# A minibinder against a Bacillales pathogenicity locus protein

The target is a pathogenicity locus protein from Bacillales, or possibly one domain of it.

Target sequence: MEEISKGGESCLGTTTKLPLTNEEKSLLRKAKVKINDLNHFNTEDIARMLNTTFFKANTLKGLAEFQTVPSIGYQLAEKLVFKLDIYSLSEIKDRTAADLFDQLEKQLGVWTDSCVEDQIRCVINYANNPGSTKQWFDFTEERKGYRKLYGFPEDRPVKAWYE

Starting binder, 74 residues: MTRYEAIKLKIKQFLEQEPGAGDKALYYFVSSLVDDYGLTEEQLKKAWKELGRSIKSYQFKRFLKALREVLAAQ

Co-folded model of the target and the binder:
């Protein structure tokens, strides 16, 4: 199930979560692999371990990898993977948080919490500075400065996620 | 849902998902509710009571202090 909230997401999420079937959870237990460690395996090994497709294994790997970033949980990870088609820290490291946030809102057709942009900044910073302990709220002032100077696209959705 | 109901939902989610959040995390969470939704003290108190929580609790006092700091910084 890939239900993605359009804007009801929490800005805080530290528990790693993966969309695993009951069988996949059992296989993970048999392999003695923690959910938090799944991203350390290559995609082929994950697919074999969980008896699933390479596509789903790559999805799971990306979701797990993003959740290793301090203060980043499943809600942001699923937006990066399922909405923005980004599957790794390597893939996001040269992207611009404001552009990705604007792309996300456009795809959703609604505006949503500004802290989602802070979370994206946090992920990009971690991708470029492995071992960083910064959390999403360490980027709030930077995001505010950027938006004060450059604003939002003229076609930004006017409908709120809660409407 | 209404903007107020969205605020209440965000507070509920925060309390459920981050019961041990530090003061900085709380400050920026509350700041986001002010910036994005126009959170007021009246709304905070109303939402807290509707969630079945005491406004005399330590956690409510932390939220109220953060909100006052955010509003004072505006």
């Amino acid at each position: 199930m890939e239900e993605i909230s359009k804007g009801g997401e929490s800005c805080l999420g530290t528990t790693t979560k993966l969309p695993l079937t009951n069988e996949e959870k059992s296989l993970l237990r048999k392999a003695k692999v923690k959910i938090n460690d799944l991203n350390h395996f290559n995609t082929e090994d994950i697919a074999r371990m969980l008896n699933t497709t390479f596509f789903k294994a790559n999805t799971l790997k990306g979701l797990a990898e993003f959740q290793t970033v301090p203060s980043i949980g499943y809600q942001l990870a699923e937006k990066l993977v399922f909405k923005l088609d980004i599957y790794s820290l390597s893939e996001i490291k040269d992207r611009t948080a404001a552009d990705l946030f604007d792309q996300l809102e456009k795809q959703l057709g609604v505006w949503t919490d500004s802290c989602v942009e802070d979370q994206i900044r946090c992920v990009i910073n971690y991708a470029n500075n492995p071992g960083s302990t910064k959390q999403w709220f360490d980027f709030t002032e930077e995001r505010k400065g950027y938006r004060k100077l450059y604003g939002f696209p003229e076609d930004r959705p006017v409908k709120a996620w809660y409407e | 849902m209404t903007r107020y109901e969205a605020i209440k939902l965000k507070i509920k989610q925060f309390l459920e998902q981050e019961p041990g959040a530090g003061d900085k995390a709380l400050y920026y969470f509350v700041s986001s509710l002010v910036d994005d939704y126009g959170l007021t003290e009246e709304q905070l108190k109303k939402a807290w009571k509707e969630l079945g929580r005491s406004i005399k609790s330590y956690q409510f006092k932390r939220f109220l202090k953060a909100l006052r700091e955010v509003l004072a910084a505006q």

The site has two aromatic patches. Target W161 and Y162 lie in a loop, with W111, D113 and S114 nearby, while target W136 and F137 belong to a helical stretch running to K144. The binder's first helix meets the loop patch, and its second helix spans both.

All structures and effects on binding here are computed, judged from a predicted interface rather than measured. Each round makes one or more swaps in the working design, the best binder so far.

## The two aromatic patches

Round 1 makes K24→V + Y28→H in the second helix. K24 lies against target F137 and forms a salt bridge with D138, while Y28 covers target W136, F137 and T140. Predicted binding drops sharply, and the pair is discarded. V24 loses the salt bridge, H28 no longer reaches target T140, and binder A25 parts from F137. The smaller ring probably covers this patch less well, though neither swap is isolated.

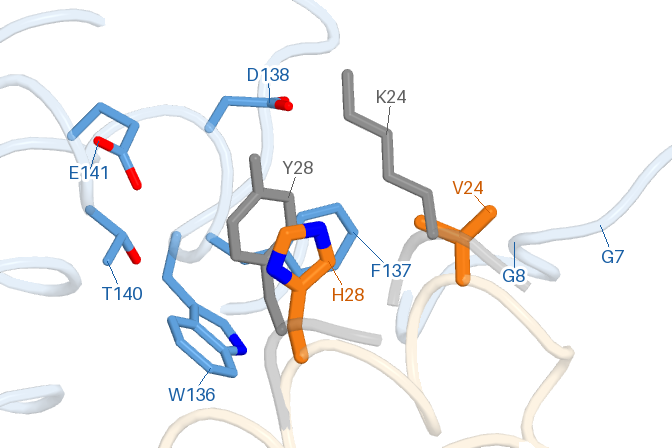
Y28→H and K24→V beside target W136, F137, D138 and T140, with old side chains gray, new ones orange and target residues blue. Dashes in these pictures mark polar contacts in a single prediction; the text goes by what most predictions agree on, which may be fewer bonds.

Round 2 makes E18→R + Y37→F. E18, in a loop, has no stable partner. Y37, in the second helix, nestles among target W111, D113, W161 and Y162, hydrogen bonding to D113 and W161. Computed affinity declines steeply, so the starting design stands. R18 only grazes target Q135 and W136, and F37 retains packing on W161 and Y162 alone. Phenylalanine lacks tyrosine's hydroxyl, making the lost hydrogen bonds a plausible cause.

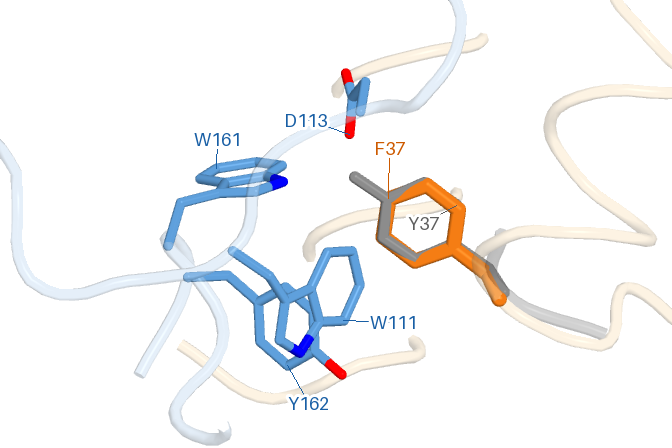
Y37→F among target W111, D113, W161 and Y162.

Round 3 makes L9→Y + Q13→M in the first helix. L9 rests on target W161, and Q13 makes no lasting contact. The sequence containing both is predicted to bind more tightly and becomes the working design. Y9 also rests on W161, while M13 stays free of the target. Ring-to-ring packing may help, as may methionine's liking for helices, but the contacts do not settle it.

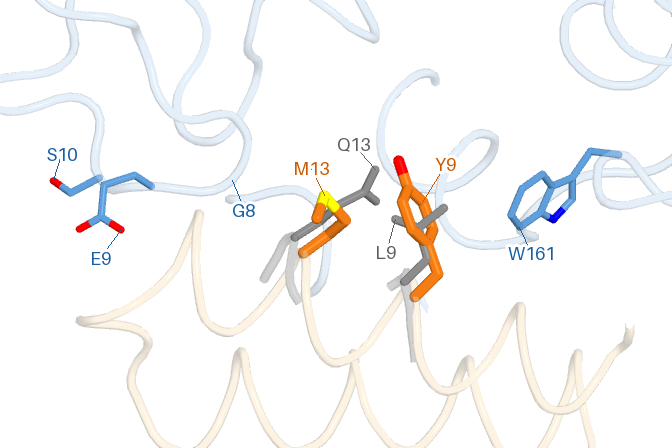
L9→Y and Q13→M with target G8, E9, S10 and W161.

Round 4 makes T2→L + A6→M. T2, in the opening loop, brushes target Y162, and A6, in the first helix, sits against target W161 and Y162. The pair is expected to make the binder far inferior to the working design and is dropped. The variant cannot be placed reliably on the target, so its contacts are unknown. Methionine may be too long for the space alanine fills.

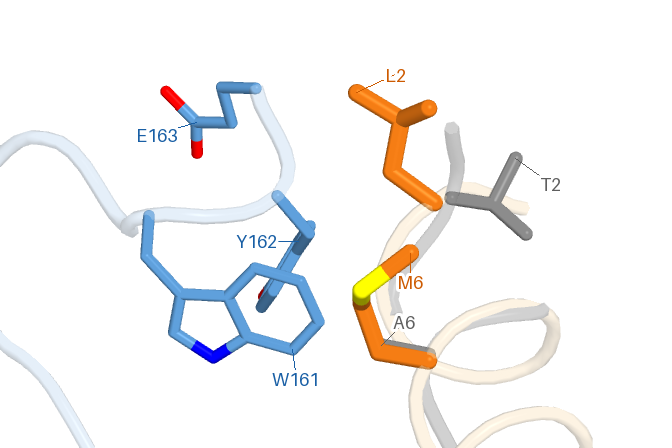
A6→M and T2→L, laid onto the earlier design's pose, near target W161, Y162 and E163.

Round 5 makes Q17→N + A25→R. Q17, ending the first helix, skims target Q75, and A25, in the second, lies against target F137. Versus the working design, the variant is predicted to bind much worse and is set aside. N17 has no steady partner. R25 reaches target W136 as well as F137, but binder Y28 loses its packing on target E141. The bulky arginine may disturb that neighboring tyrosine, and asparagine may weaken the helix.

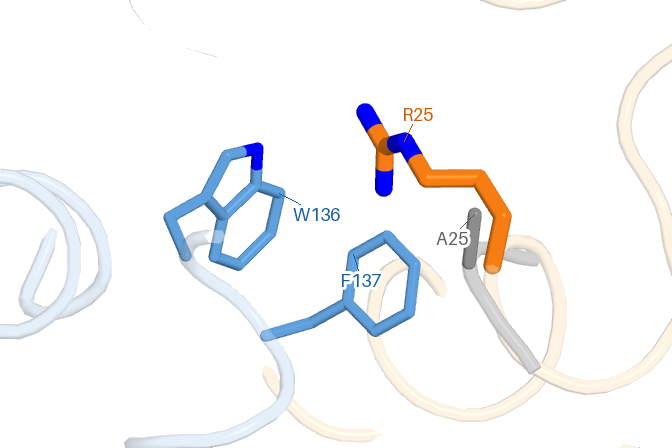
A25→R beside target W136 and F137.

Round 6 makes A6→V + E16→D in the first helix. A6 meets target W161 and Y162, whereas E16 has no regular contact. In the modelled complex, the variant binds less favorably and is not kept. V6 touches the same rings, but the binder shifts. Its M1 gains packing on W161 and loses a backbone hydrogen bond to Y162, and its R3 stops packing on Y162. Branched valine may fit awkwardly, although both new residues are also poorer helix formers.

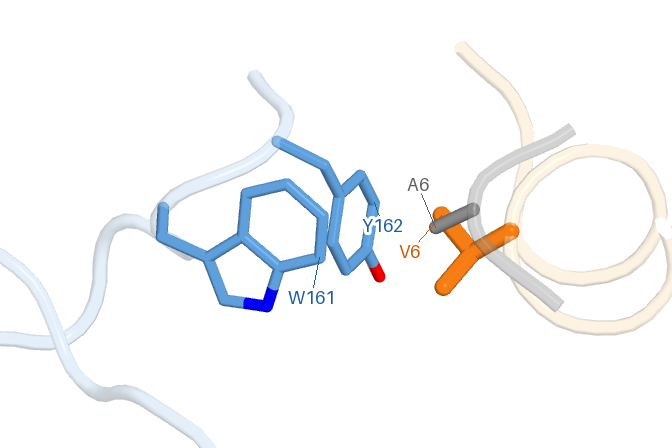
A6→V against target W161 and Y162.

## The polar surface around target K144 and S114

Round 7 makes S31→M in the second helix, where serine hydrogen bonds to target K144. Predicted binding rises, and M31 joins the working design. Methionine packs against K144 in place of the hydrogen bond. Lysine has a long hydrocarbon stem beneath its charge, and covering it is probably worth more than a hydrogen bond that water can also supply.

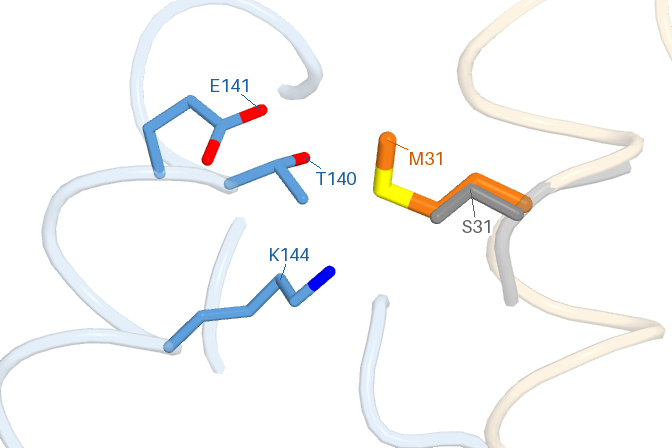
S31→M near target T140, E141 and K144.

Round 8 makes D36→S in the same helix. D36 hydrogen bonds to the backbone and side chain of target S114, close to the like charge of target D113. Computed affinity declines greatly, so D36 stays. S36 only brushes target W111, D113 and S114, and binder Y37 comes away from W111. The hydrogen bonds apparently outweigh any repulsion between the acids.

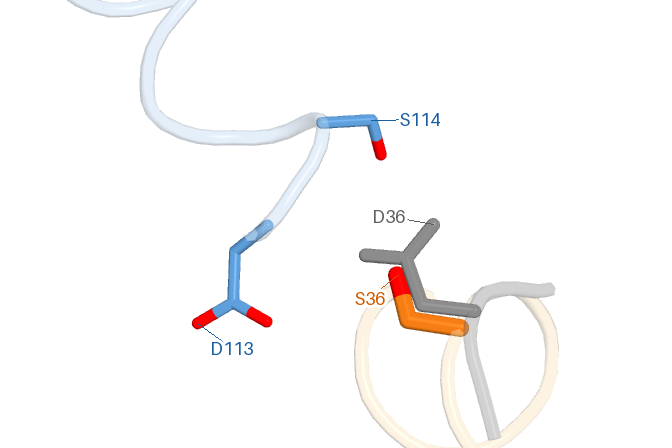
D36→S beside target D113 and S114.

## The target's loops and the interface rim

Round 9 makes F14→Q + Y58→K, in the first and fourth helices. Neither old residue touches the target consistently. The pair leaves predicted binding about on par with the working design, which is retained. Q14 packs against target L12, binder K10 gains a hydrogen bond to the backbone of target G8, and K58 finds no partner. Added contacts need not bring a net gain.

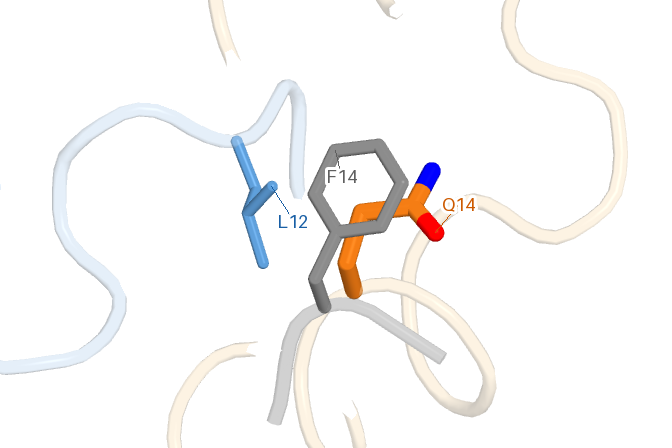
F14→Q beside target L12.

Round 10 makes A6→G + D36→E. A6 rests on target W161 and Y162, and D36 hydrogen bonds to target S114 near D113. Versus the working design, the variant is expected to bind far worse and is discarded. E36 preserves the hydrogen bonds and adds packing on S114, but G6 scarcely reaches the rings. The binder shifts, losing the hydrogen bond from its Y28 to target E141 and the packing of its M31 on target K144. Either the missing methyl group or the longer acid could be responsible.

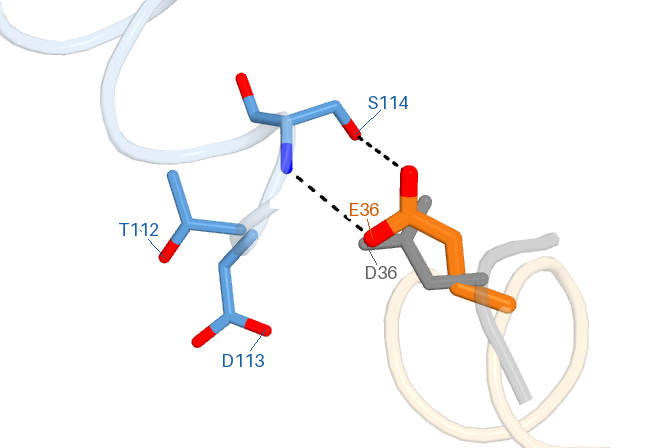
D36→E with target T112, D113 and S114.

Round 11 makes E18→A + K56→N, both at loop positions without stable target contacts. The sequence containing them is modelled as binding more tightly and becomes the working design. A18 lightly touches target L12, and N56 has no partner. Removing a charge near leucine might help, but such faint contact explains little.

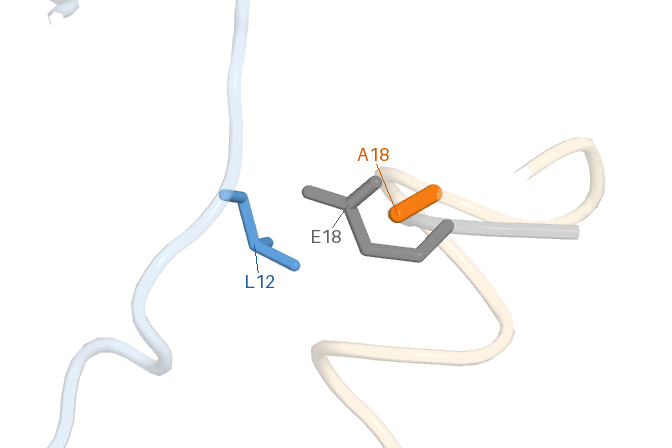
E18→A near target L12.

## Partners of target W161 and K144

Round 12 makes Y9→G + M31→Q. Y9 now lies against target G8 and W161, and M31 against target K144. In the modelled complex, the variant binds much less favorably, and neither swap is kept. G9 loses contact, Q31 merely skims target T140, E141 and K144, and binder F14 leaves target L12. Both swaps remove nonpolar packing, and glycine may also loosen the first helix.

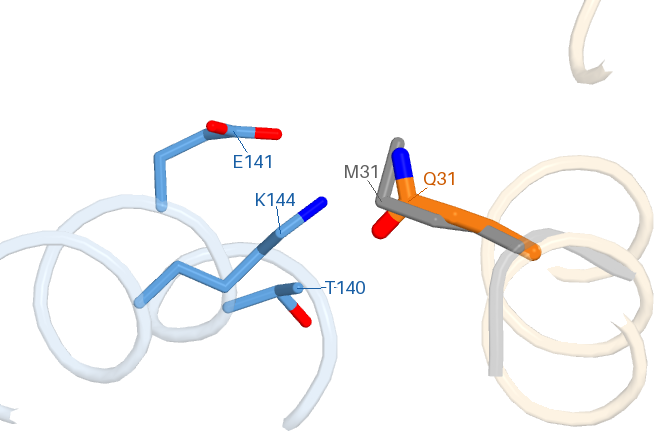
M31→Q near target T140, E141 and K144.

Round 13 makes M1→F at the binder's tip, where methionine leans on target Y162 and shares a backbone hydrogen bond with it. Predicted binding drops, so M1 remains. F1 keeps both interactions and adds packing on target W161, as does binder Y37, while binder K10 gains a hydrogen bond to the backbone of target G8. These contacts do not explain the decline.

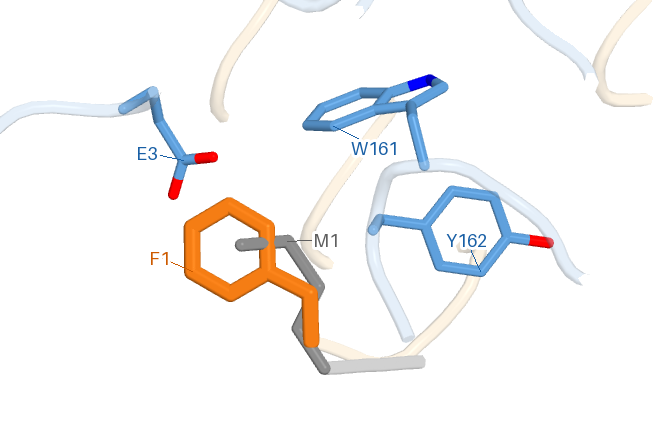
M1→F with target E3, W161 and Y162.

Round 14 makes M31→K + D35→E in the second helix. Both old residues engage target K144, M31 by packing and D35 by a salt bridge. Computed affinity declines sharply, and the pair is dropped. E35 keeps the salt bridge, but K31 puts a positive charge beside K144. Binder Y28 loses its hold on target E141, although binder Y37 gains packing on target D113. Repulsion in place of nonpolar packing seems the likeliest cause, but E35 may contribute.

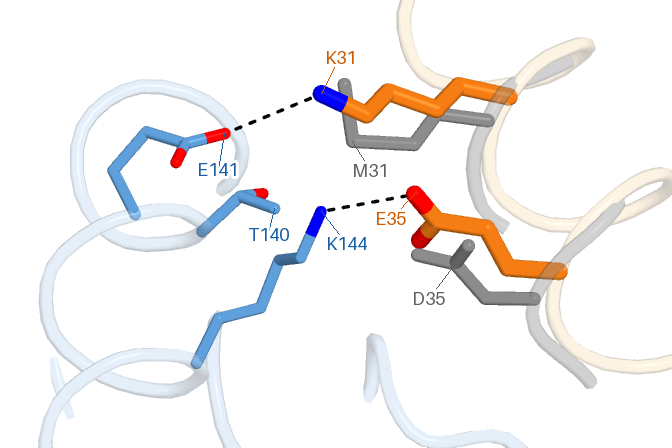
M31→K and D35→E near target T140, E141 and K144.

## Around target F137 and the N-terminal loop

Round 15 makes K24→E, reversing the charge of a residue that rests on target F137 and pairs with target D138. The sequence containing it is predicted to bind about as tightly as before, and K24 stays. E24 still lies on F137, now near the like charge of D138. Binder Y28 loses its hydrogen bond to target E141, and binder Y37 its packing on target W111. The salt bridge thus seems dispensable, which points suspicion in round 1 toward H28 or the shape of V24.

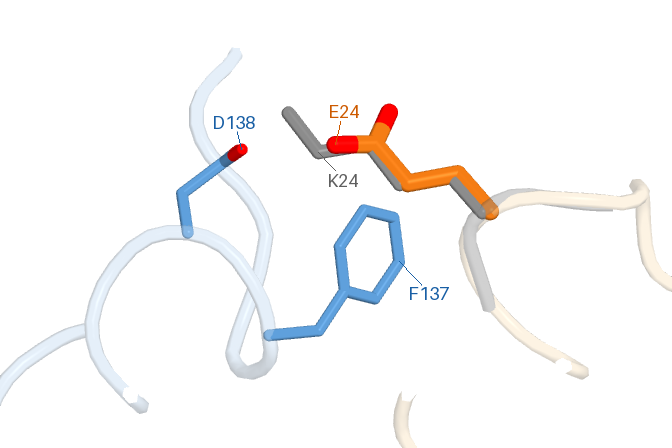
K24→E beside target F137 and D138.

Round 16 makes F29→Q in the second helix, where phenylalanine just reaches target W136. The swap is expected to make the binder inferior to the working design and is not adopted. Q29 grazes target C11 and W136, a small change at the interface. Phenylalanine may instead matter by supporting the binder's own fold.

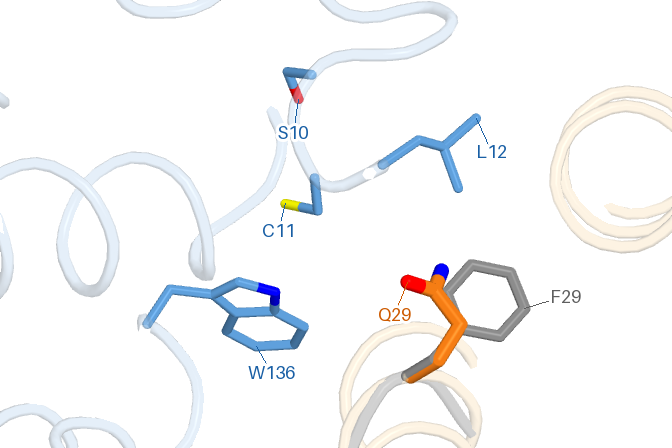
F29→Q with target S10, C11, L12 and W136.

Round 17 makes A6→S + M13→F. A6 sits on target W161 and Y162, and M13 now brushes target L12. Versus the working design, the variant is predicted to bind far worse and is discarded. S6 still meets both rings, while F13 skims target E9. A hydroxyl may be costly against this aromatic surface, but the contacts give no clear explanation.

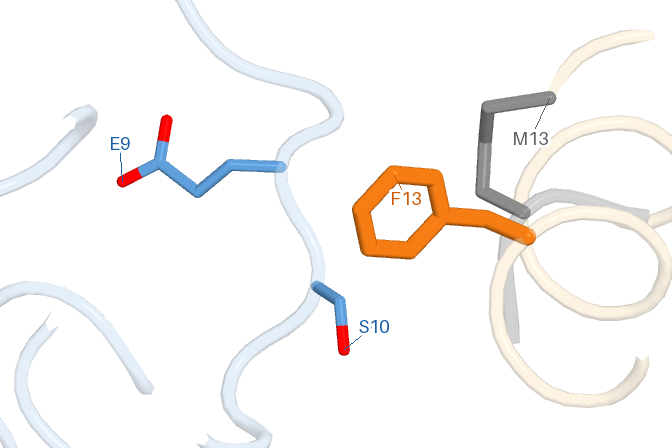
M13→F near target E9 and S10.

## What this target wants from a binder

The best design is that of round 11, carrying L9→Y + Q13→M + E18→A + S31→M + K56→N. It is predicted to bind far better than the start, with a confidently modelled interface.

Final sequence: MTRYEAIKYKIKMFLEQAPGAGDKALYYFVMSLVDDYGLTEEQLKKAWKELGRSINSYQFKRFLKALREVLAAQ

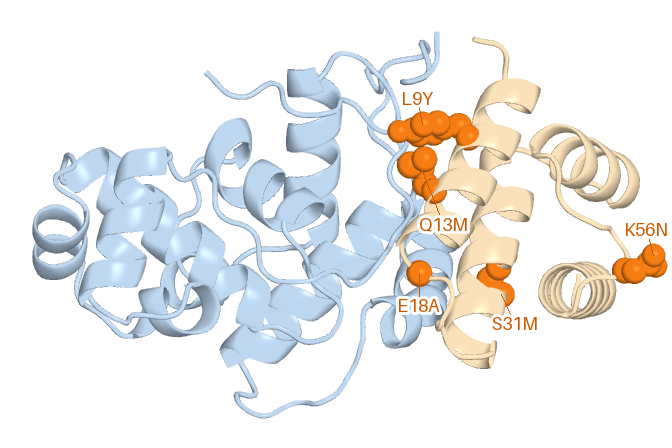
The final complex, with the target pale blue, the binder pale orange and side chains that differ from the start as orange spheres.

At target W161 and Y162, the predictions favor a small alanine at binder position 6, an aromatic ring at 9 and tyrosine at 37, which hydrogen bonds to target D113 and W161. Binder M1 and R3 hold Y162, and binder K10 pairs with D113. Along the target's helical stretch, they favor a small residue at binder position 25, tyrosine at 28 and methionine at 31, with binder D35 meeting the charge of target K144. They also favor a hydrogen-bonding aspartate at 36, facing target S114, and phenylalanine at 29. Position 24 tolerates either charge on a long side chain covering target F137.

Single swaps argue against serine at 31 or 36, glutamine at 29 and phenylalanine at 1. Less certainly, because the evidence comes from paired swaps, the predictions disfavor replacing binder A6, shrinking Y9 or Y28, enlarging A25, removing the hydroxyl of Y37, or placing a positive charge beside target K144.